Target, a bacterial protein with a calcium/calmodulin-dependent protein kinase II association domain: MIPLPASEKEVLPVSSKSNTGDVDKEQDILELLRRQLQSVWDSDIATYRKTVAPDCSFFEWYIYPFRIDGLDFHMRELGVHREVLGGSPDPLEEPERVFEHEILQPRVQVYDKTAIVTYTFMVRAVLPDKVIHKSHNETRVFHNFGSDEEPDWKLVHCHKSPMATKDSLEVLRS

Starting design, an 81-residue minibinder: QLDLFERILDEVIEKYKEQYEEVNEDNVEDVIKKVAKSTDDPFEAQFFLNAIYHNSPDKDARFEVFFMLEDFDDLWREFKR

The site on the target has three main parts. A loop running from W61 to D69 offers hydrophobic side chains and exposed backbone. A helical stretch presents F73, V80, V84 and L85 among the charged R76, E77 and E83. Next to it, strands contribute F99, A125, L127, I132 and K134. The binder meets this surface mainly with its first, fourth and fifth helices. All structures and binding effects described here are computer predictions, not laboratory measurements. Each variant is built on, and compared with, the incumbent, meaning the best design up to that point.

The first variant is N50V, in the binder's fourth helix, where N50 hydrogen-bonds to the backbone of target I63. Predicted binding, given this replacement, drops. Valine rests against I63 but has no polar group to offer its backbone. The lost hydrogen bond is probably worth more than the added hydrophobic contact.

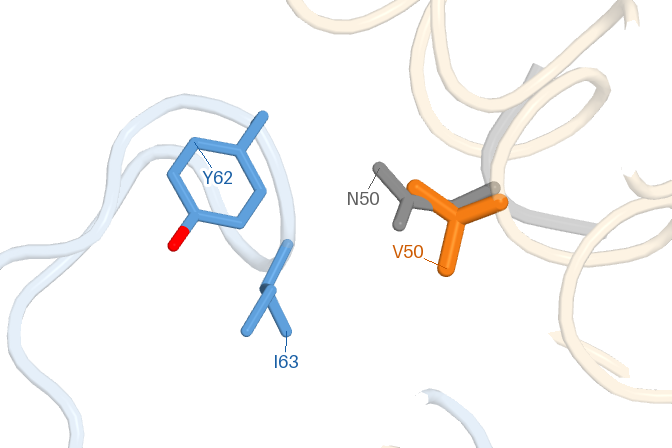
N50V beside target Y62 and I63, with the old side chain in gray, the new one in orange and target residues in blue. Only one of the repeated predictions is pictured each time, with dashes for its possible hydrogen bonds; the discussion ignores those that don't recur across predictions.

N50Q lengthens the same side chain, the partner of the target's I63 backbone, by one carbon. Its modelled effect on binding: a probable wash. Glutamine hydrogen-bonds to the backbone of both Y62 and I63 and lies against I63. Binder F43 also picks up target F66, and binder F66 picks up target Y62. Keeping an amide seems to preserve what valine loses, though the extra contacts bring no clear gain. The starting design remains the incumbent.

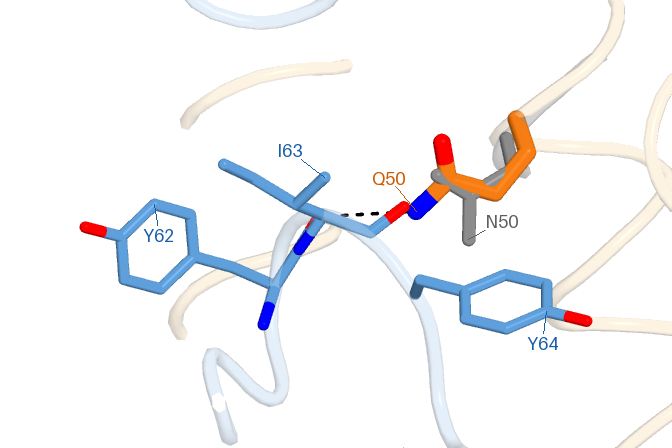
N50Q with target Y62, I63 and Y64.

R62L and L69F come together in the fifth helix. Binder R62 forms a salt bridge with target E83 and leans on V84, while binder L69 touches target Y62. The model estimates that the pair greatly diminishes binding. It cannot place the variant reliably, so there are no new contacts to read. Leucine cannot make the salt bridge, and phenylalanine may crowd Y62, but the two effects cannot be separated.

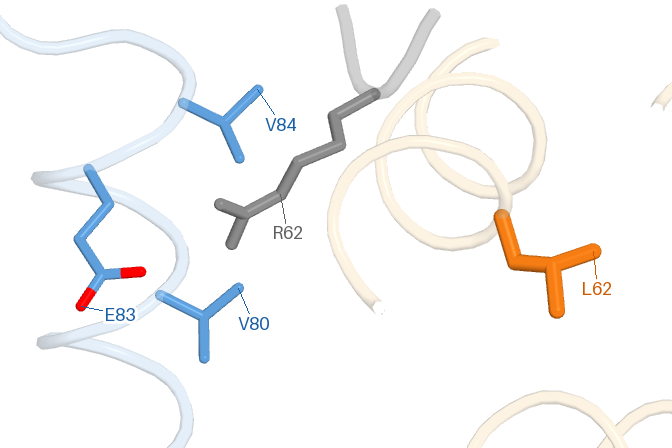
R62L, with the variant overlaid on the incumbent's pose, near target V80, E83 and V84.

Y53H changes a fourth-helix tyrosine that lies across target V80 and V84. Predicted binding deteriorates versus the incumbent. Histidine keeps both valines and adds target H81, but neighbouring binder H54 stops packing against target E77, and binder D60 comes near the like-charged target E96. A smaller, more polar ring is probably a poorer cover for two valines.

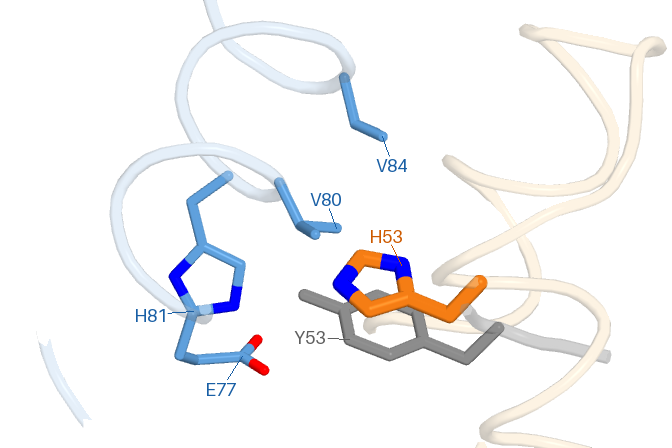
Y53H among target E77, V80, H81 and V84.

Y53L puts an aliphatic side chain in place of the same ring over target V80 and V84. With leucine there, computed binding falls sharply, and no dependable bound arrangement emerges. Hydrophobicity alone is evidently not enough. Taken with the histidine result, this suggests that the position needs the reach and broad, flat face of tyrosine.

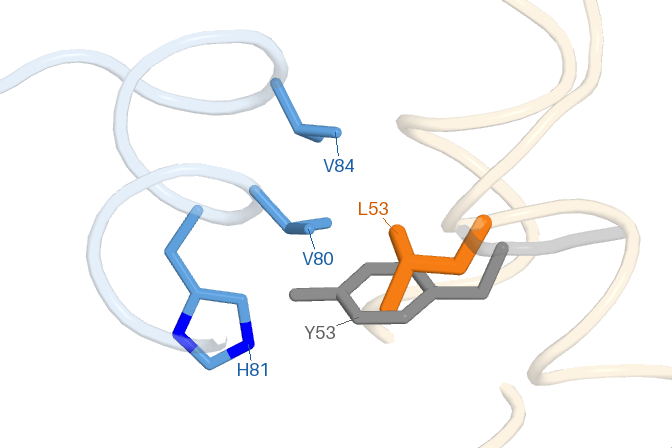
Y53L near target V80, H81 and V84.

E29V sits in the binder's third helix, where E29 has no consistent contact with the target. The predicted effect: a probable impairment, and a large one. The model no longer settles on a binding geometry, and the interface contacts do not explain why. Valine is a poor helix former and might disturb the binder's own fold, but that is conjecture.

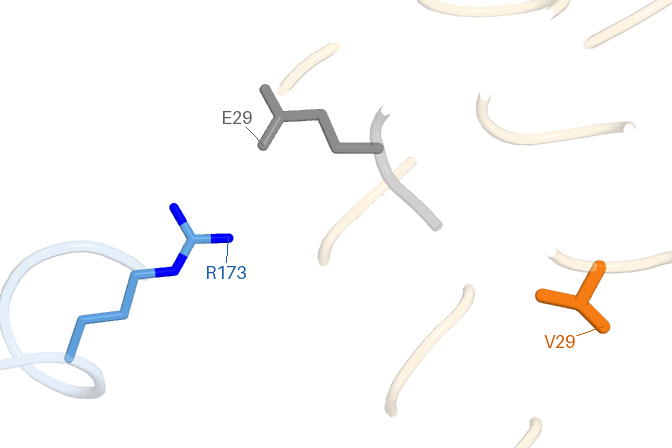
E29V, with the variant overlaid on the incumbent's pose, and target R173.

F66Y and F67I alter adjacent rings in the fifth helix. Binder F66 touches target L85, and binder F67 touches target I132. The model estimates that together they leave binding about the same. Y66 keeps L85, while I67 keeps I132 and adds K134. Elsewhere, binder E70 gains contact with target W61, and binder D60 approaches the target's negative E96. Both hydrophobic contacts survive, which may be why little changes. Neither replacement is kept from this variant.

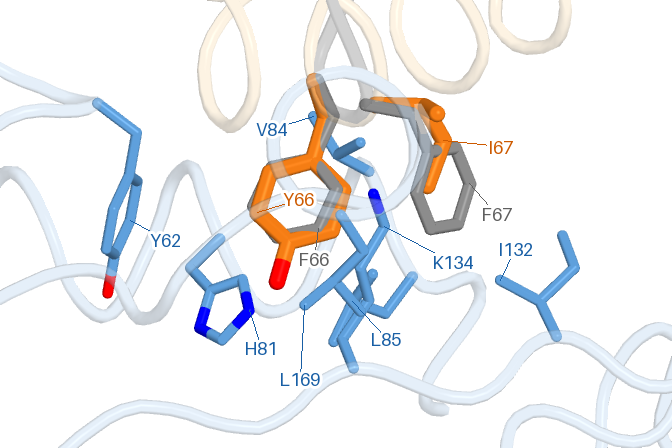
F67I and F66Y with target Y62, H81, V84, L85, I132 and K134.

F63V shrinks a fifth-helix residue that reaches target V84, L85, R97, F99 and L127. Predicted binding improves over the incumbent. Valine retains only L85 and R97, and binder F67 now reaches target F99. The phenylalanine may have been too bulky for this spot, with the smaller side chain letting the helix settle against the strands. A long list of contacts does not guarantee a good fit. F63V is carried forward in the new incumbent.

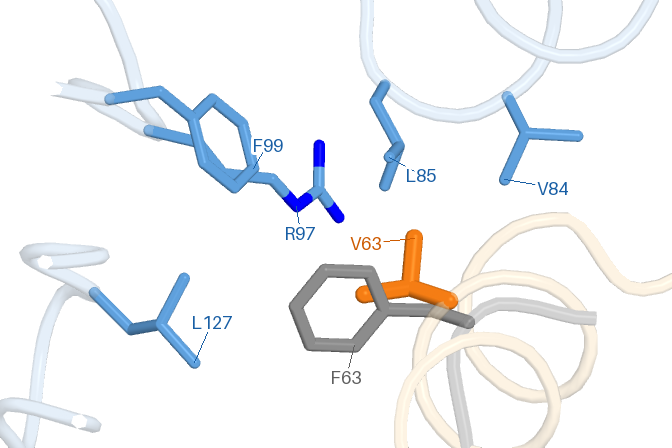
F63V with target V84, L85, R97, F99 and L127.

F66Y now appears alone, at a point where binder F66 rests against target H81 and L85. Modelled binding, given the added hydroxyl, stays about level. Tyrosine touches the same two residues and makes no new hydrogen bond, so the ring probably does the work in either case. The incumbent keeps F66.

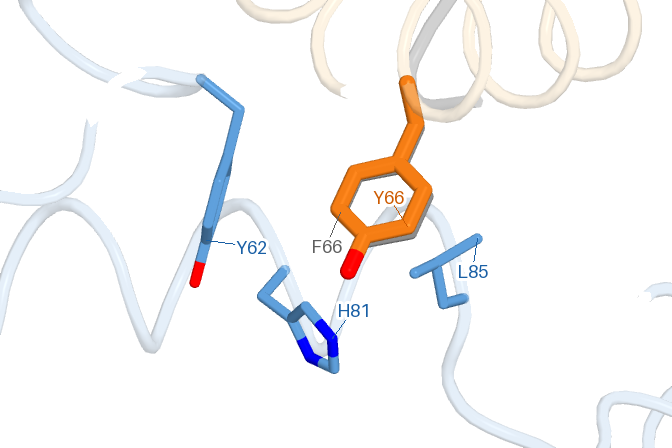
F66Y beside target Y62, H81 and L85.

E6D shortens an acidic side chain in the first helix, where E6 both lies against target R76 and forms a salt bridge with it. The computed effect on binding: a probable improvement. Aspartate keeps the salt bridge and gives up the packing. A shorter side chain has less freedom to lose on pairing, which could favor it, although the contacts alone do not show a gain. E6D joins F63V in the incumbent.

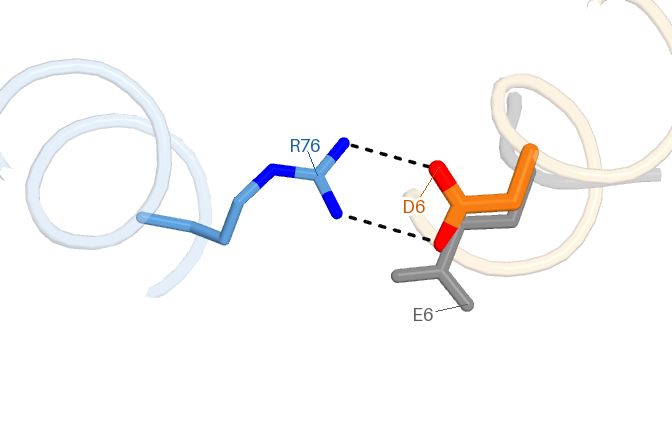
E6D opposite target R76.

F67W is paired with D74S. In the incumbent, binder F67 sits against target A125, L127 and I132, and binder D74, in the sixth helix, lies near the like-charged target D167. The model estimates that the pair diminishes binding. Tryptophan keeps A125 and I132 and reaches F99 and K134 but leaves L127, while serine makes no lasting contact. Removing a repulsion would ordinarily help, so the bulky indole is the likelier culprit, but neither replacement is tested alone.

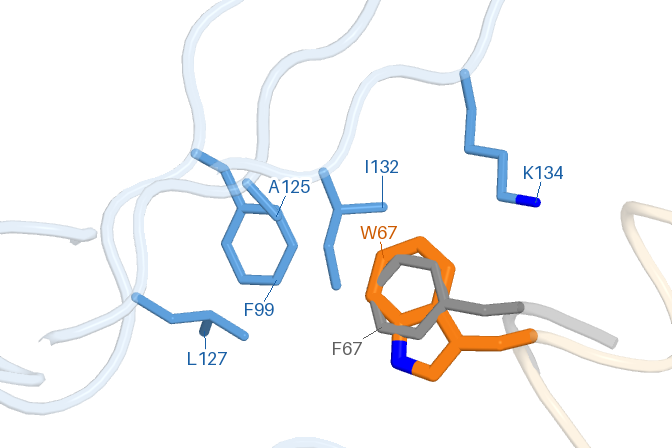
F67W against target F99, A125, L127, I132 and K134.

N50Q returns, this time with R77L. Binder N50 still bonds to the backbone of target I63, and binder R77, in the sixth helix, has no regular partner on the target. Predicted binding holds roughly steady versus the incumbent. Glutamine again bonds to the backbone of Y62 and I63, and L77 stays clear of the interface. This fits the earlier indication that either amide serves at position 50. The incumbent is unchanged.

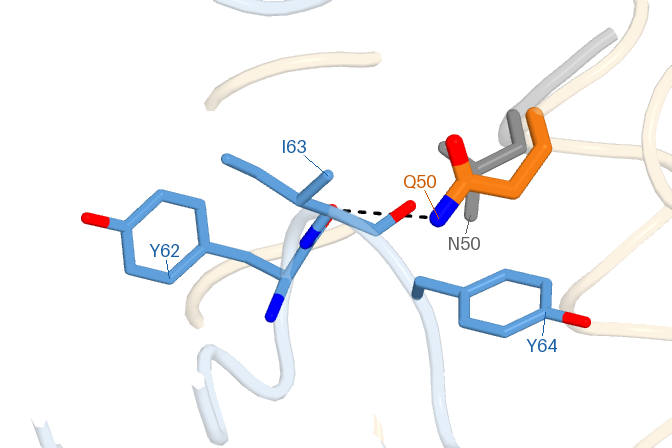
N50Q alongside target Y62, I63 and Y64.

R62Y and R81M remove two of the binder's arginines. R62 pairs with target E83 and touches V84, whereas R81, the last residue of the chain, makes no stable contact. Given both replacements, predicted binding drops steeply, and the variant's position on the target is too uncertain to interpret. Both variants that remove R62 behave this way, which points to the E83 salt bridge. Each carries a second replacement, however, so the case is circumstantial.

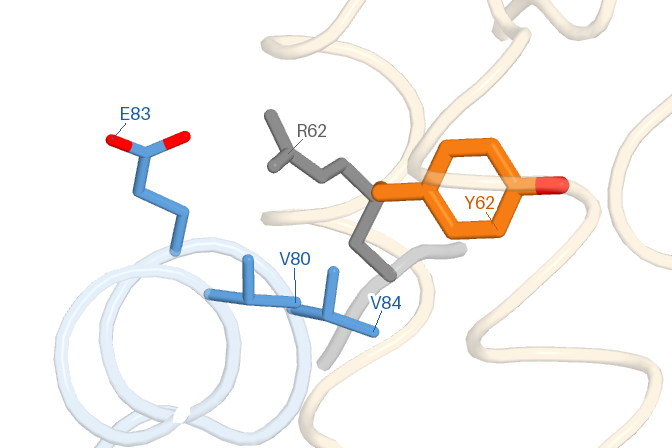
R62Y near target V80, E83 and V84.

E25P is combined with F66Y. Binder E25 lies in a loop with no persistent target contact, and binder F66 touches target H81 and L85. The pair's modelled effect on binding: a probable improvement. P25 stays off the target, and Y66 keeps the same partners. The shifts are in the fourth helix: binder N50 adds a hydrogen bond to the target's Y62 backbone, N50 and Y53 both come to rest on target I63, and binder F47 loses target Y64.

F66Y alone made little difference on an earlier incumbent, so proline may be helping by stiffening its loop. E25P is never tested by itself, though, and the gain belongs to the pair. Both are carried forward.

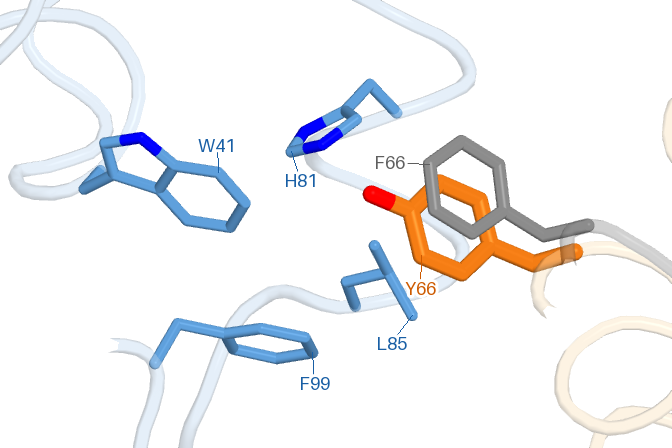
F66Y with target W41, H81, L85 and F99.

Q46M and E70Q change two residues that meet the target's loop. Binder Q46, in the fourth helix, hydrogen-bonds to the backbone of target W61. Binder E70, just past the fifth helix, lies against target W61 and Y62 and hydrogen-bonds to H136. The model estimates that these replacements weaken binding. Methionine trades the backbone bond for contact with target P65. Q70 stays on W61 and Y62 and bonds to W61 through its own backbone, but loses H136. Binder F67 also loses target L127 and its backbone bond to K134. The lost hydrogen bonds are a plausible cause, though the cost cannot be assigned to either replacement.

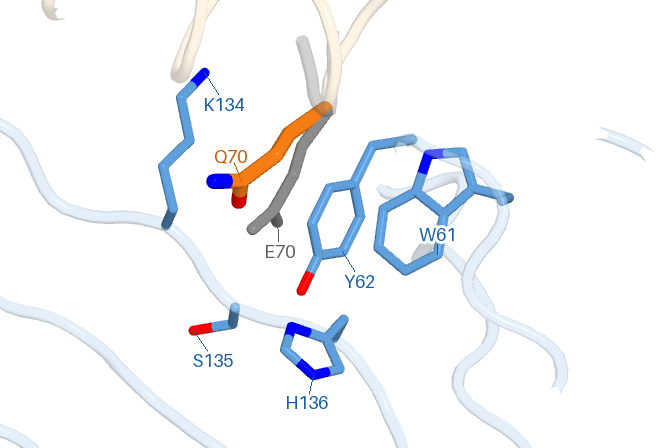
E70Q with target W61, Y62, K134, S135 and H136.

F47Y adds a hydroxyl to a fourth-helix ring that rests on target P65. Computed binding deteriorates versus the incumbent. Tyrosine keeps P65 without finding a hydrogen-bond partner, and binder F67 loses its backbone bond to target K134. The hydroxyl may nudge the binder out of place, although the contacts do not show how the effect travels.

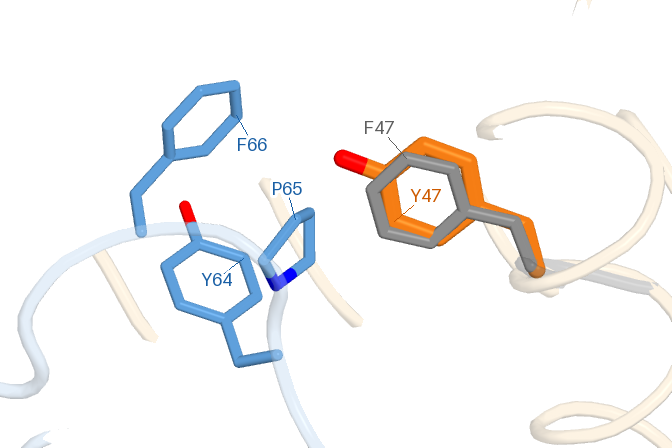
F47Y beside target Y64, P65 and F66.

The best design overall is the standing incumbent, which carries E6D, E25P, F63V and F66Y. It is predicted to bind far better than the starting design, and its interface is modelled with confidence.

Final sequence: QLDLFDRILDEVIEKYKEQYEEVNPDNVEDVIKKVAKSTDDPFEAQFFLNAIYHNSPDKDARVEVYFMLEDFDDLWREFKR

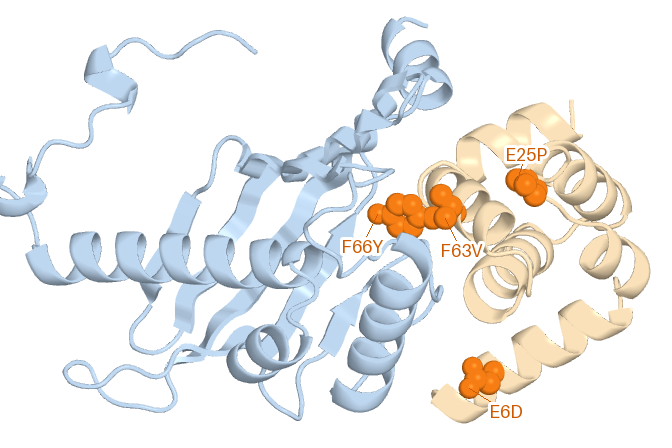
The final complex, with the target in pale blue, the binder in pale orange and the side chains that differ from the start as orange spheres.

Against this target, the predictions favor hydrophobic side chains of well-matched size, held in register by polar contacts. Along the target's loop, they favor an amide at binder position 50 to bond with the backbone, and phenylalanine over tyrosine at 47 against P65. Binder Q46 and E70, which bond to target W61 and H136, are best kept, on the evidence of their joint replacement. Binder Q1, L2 and F5 cover the region around target Y64, F73 and R76, and F43, H54 and D71 meet target P65, E77 and K134, but none of these is varied.

Over the target's helical face and strands, the predictions favor tyrosine at binder position 53 across V80 and V84, a small valine at 63 against L85, and either phenylalanine or tyrosine at 66. Position 67 suits phenylalanine, with isoleucine tolerated in one paired variant. The preferred charges are aspartate at binder position 6 for target R76 and, less certainly, arginine at 62 for target E83. Proline at 25 is favored in combination with Y66. The changes to avoid are trading backbone hydrogen bonds for hydrophobic contact, shrinking Y53, and adding bulk at 63 or probably 67. Positions away from the interface also need care, since valine at 29 is strongly disfavored even though the glutamate it replaces makes no regular contact with the target.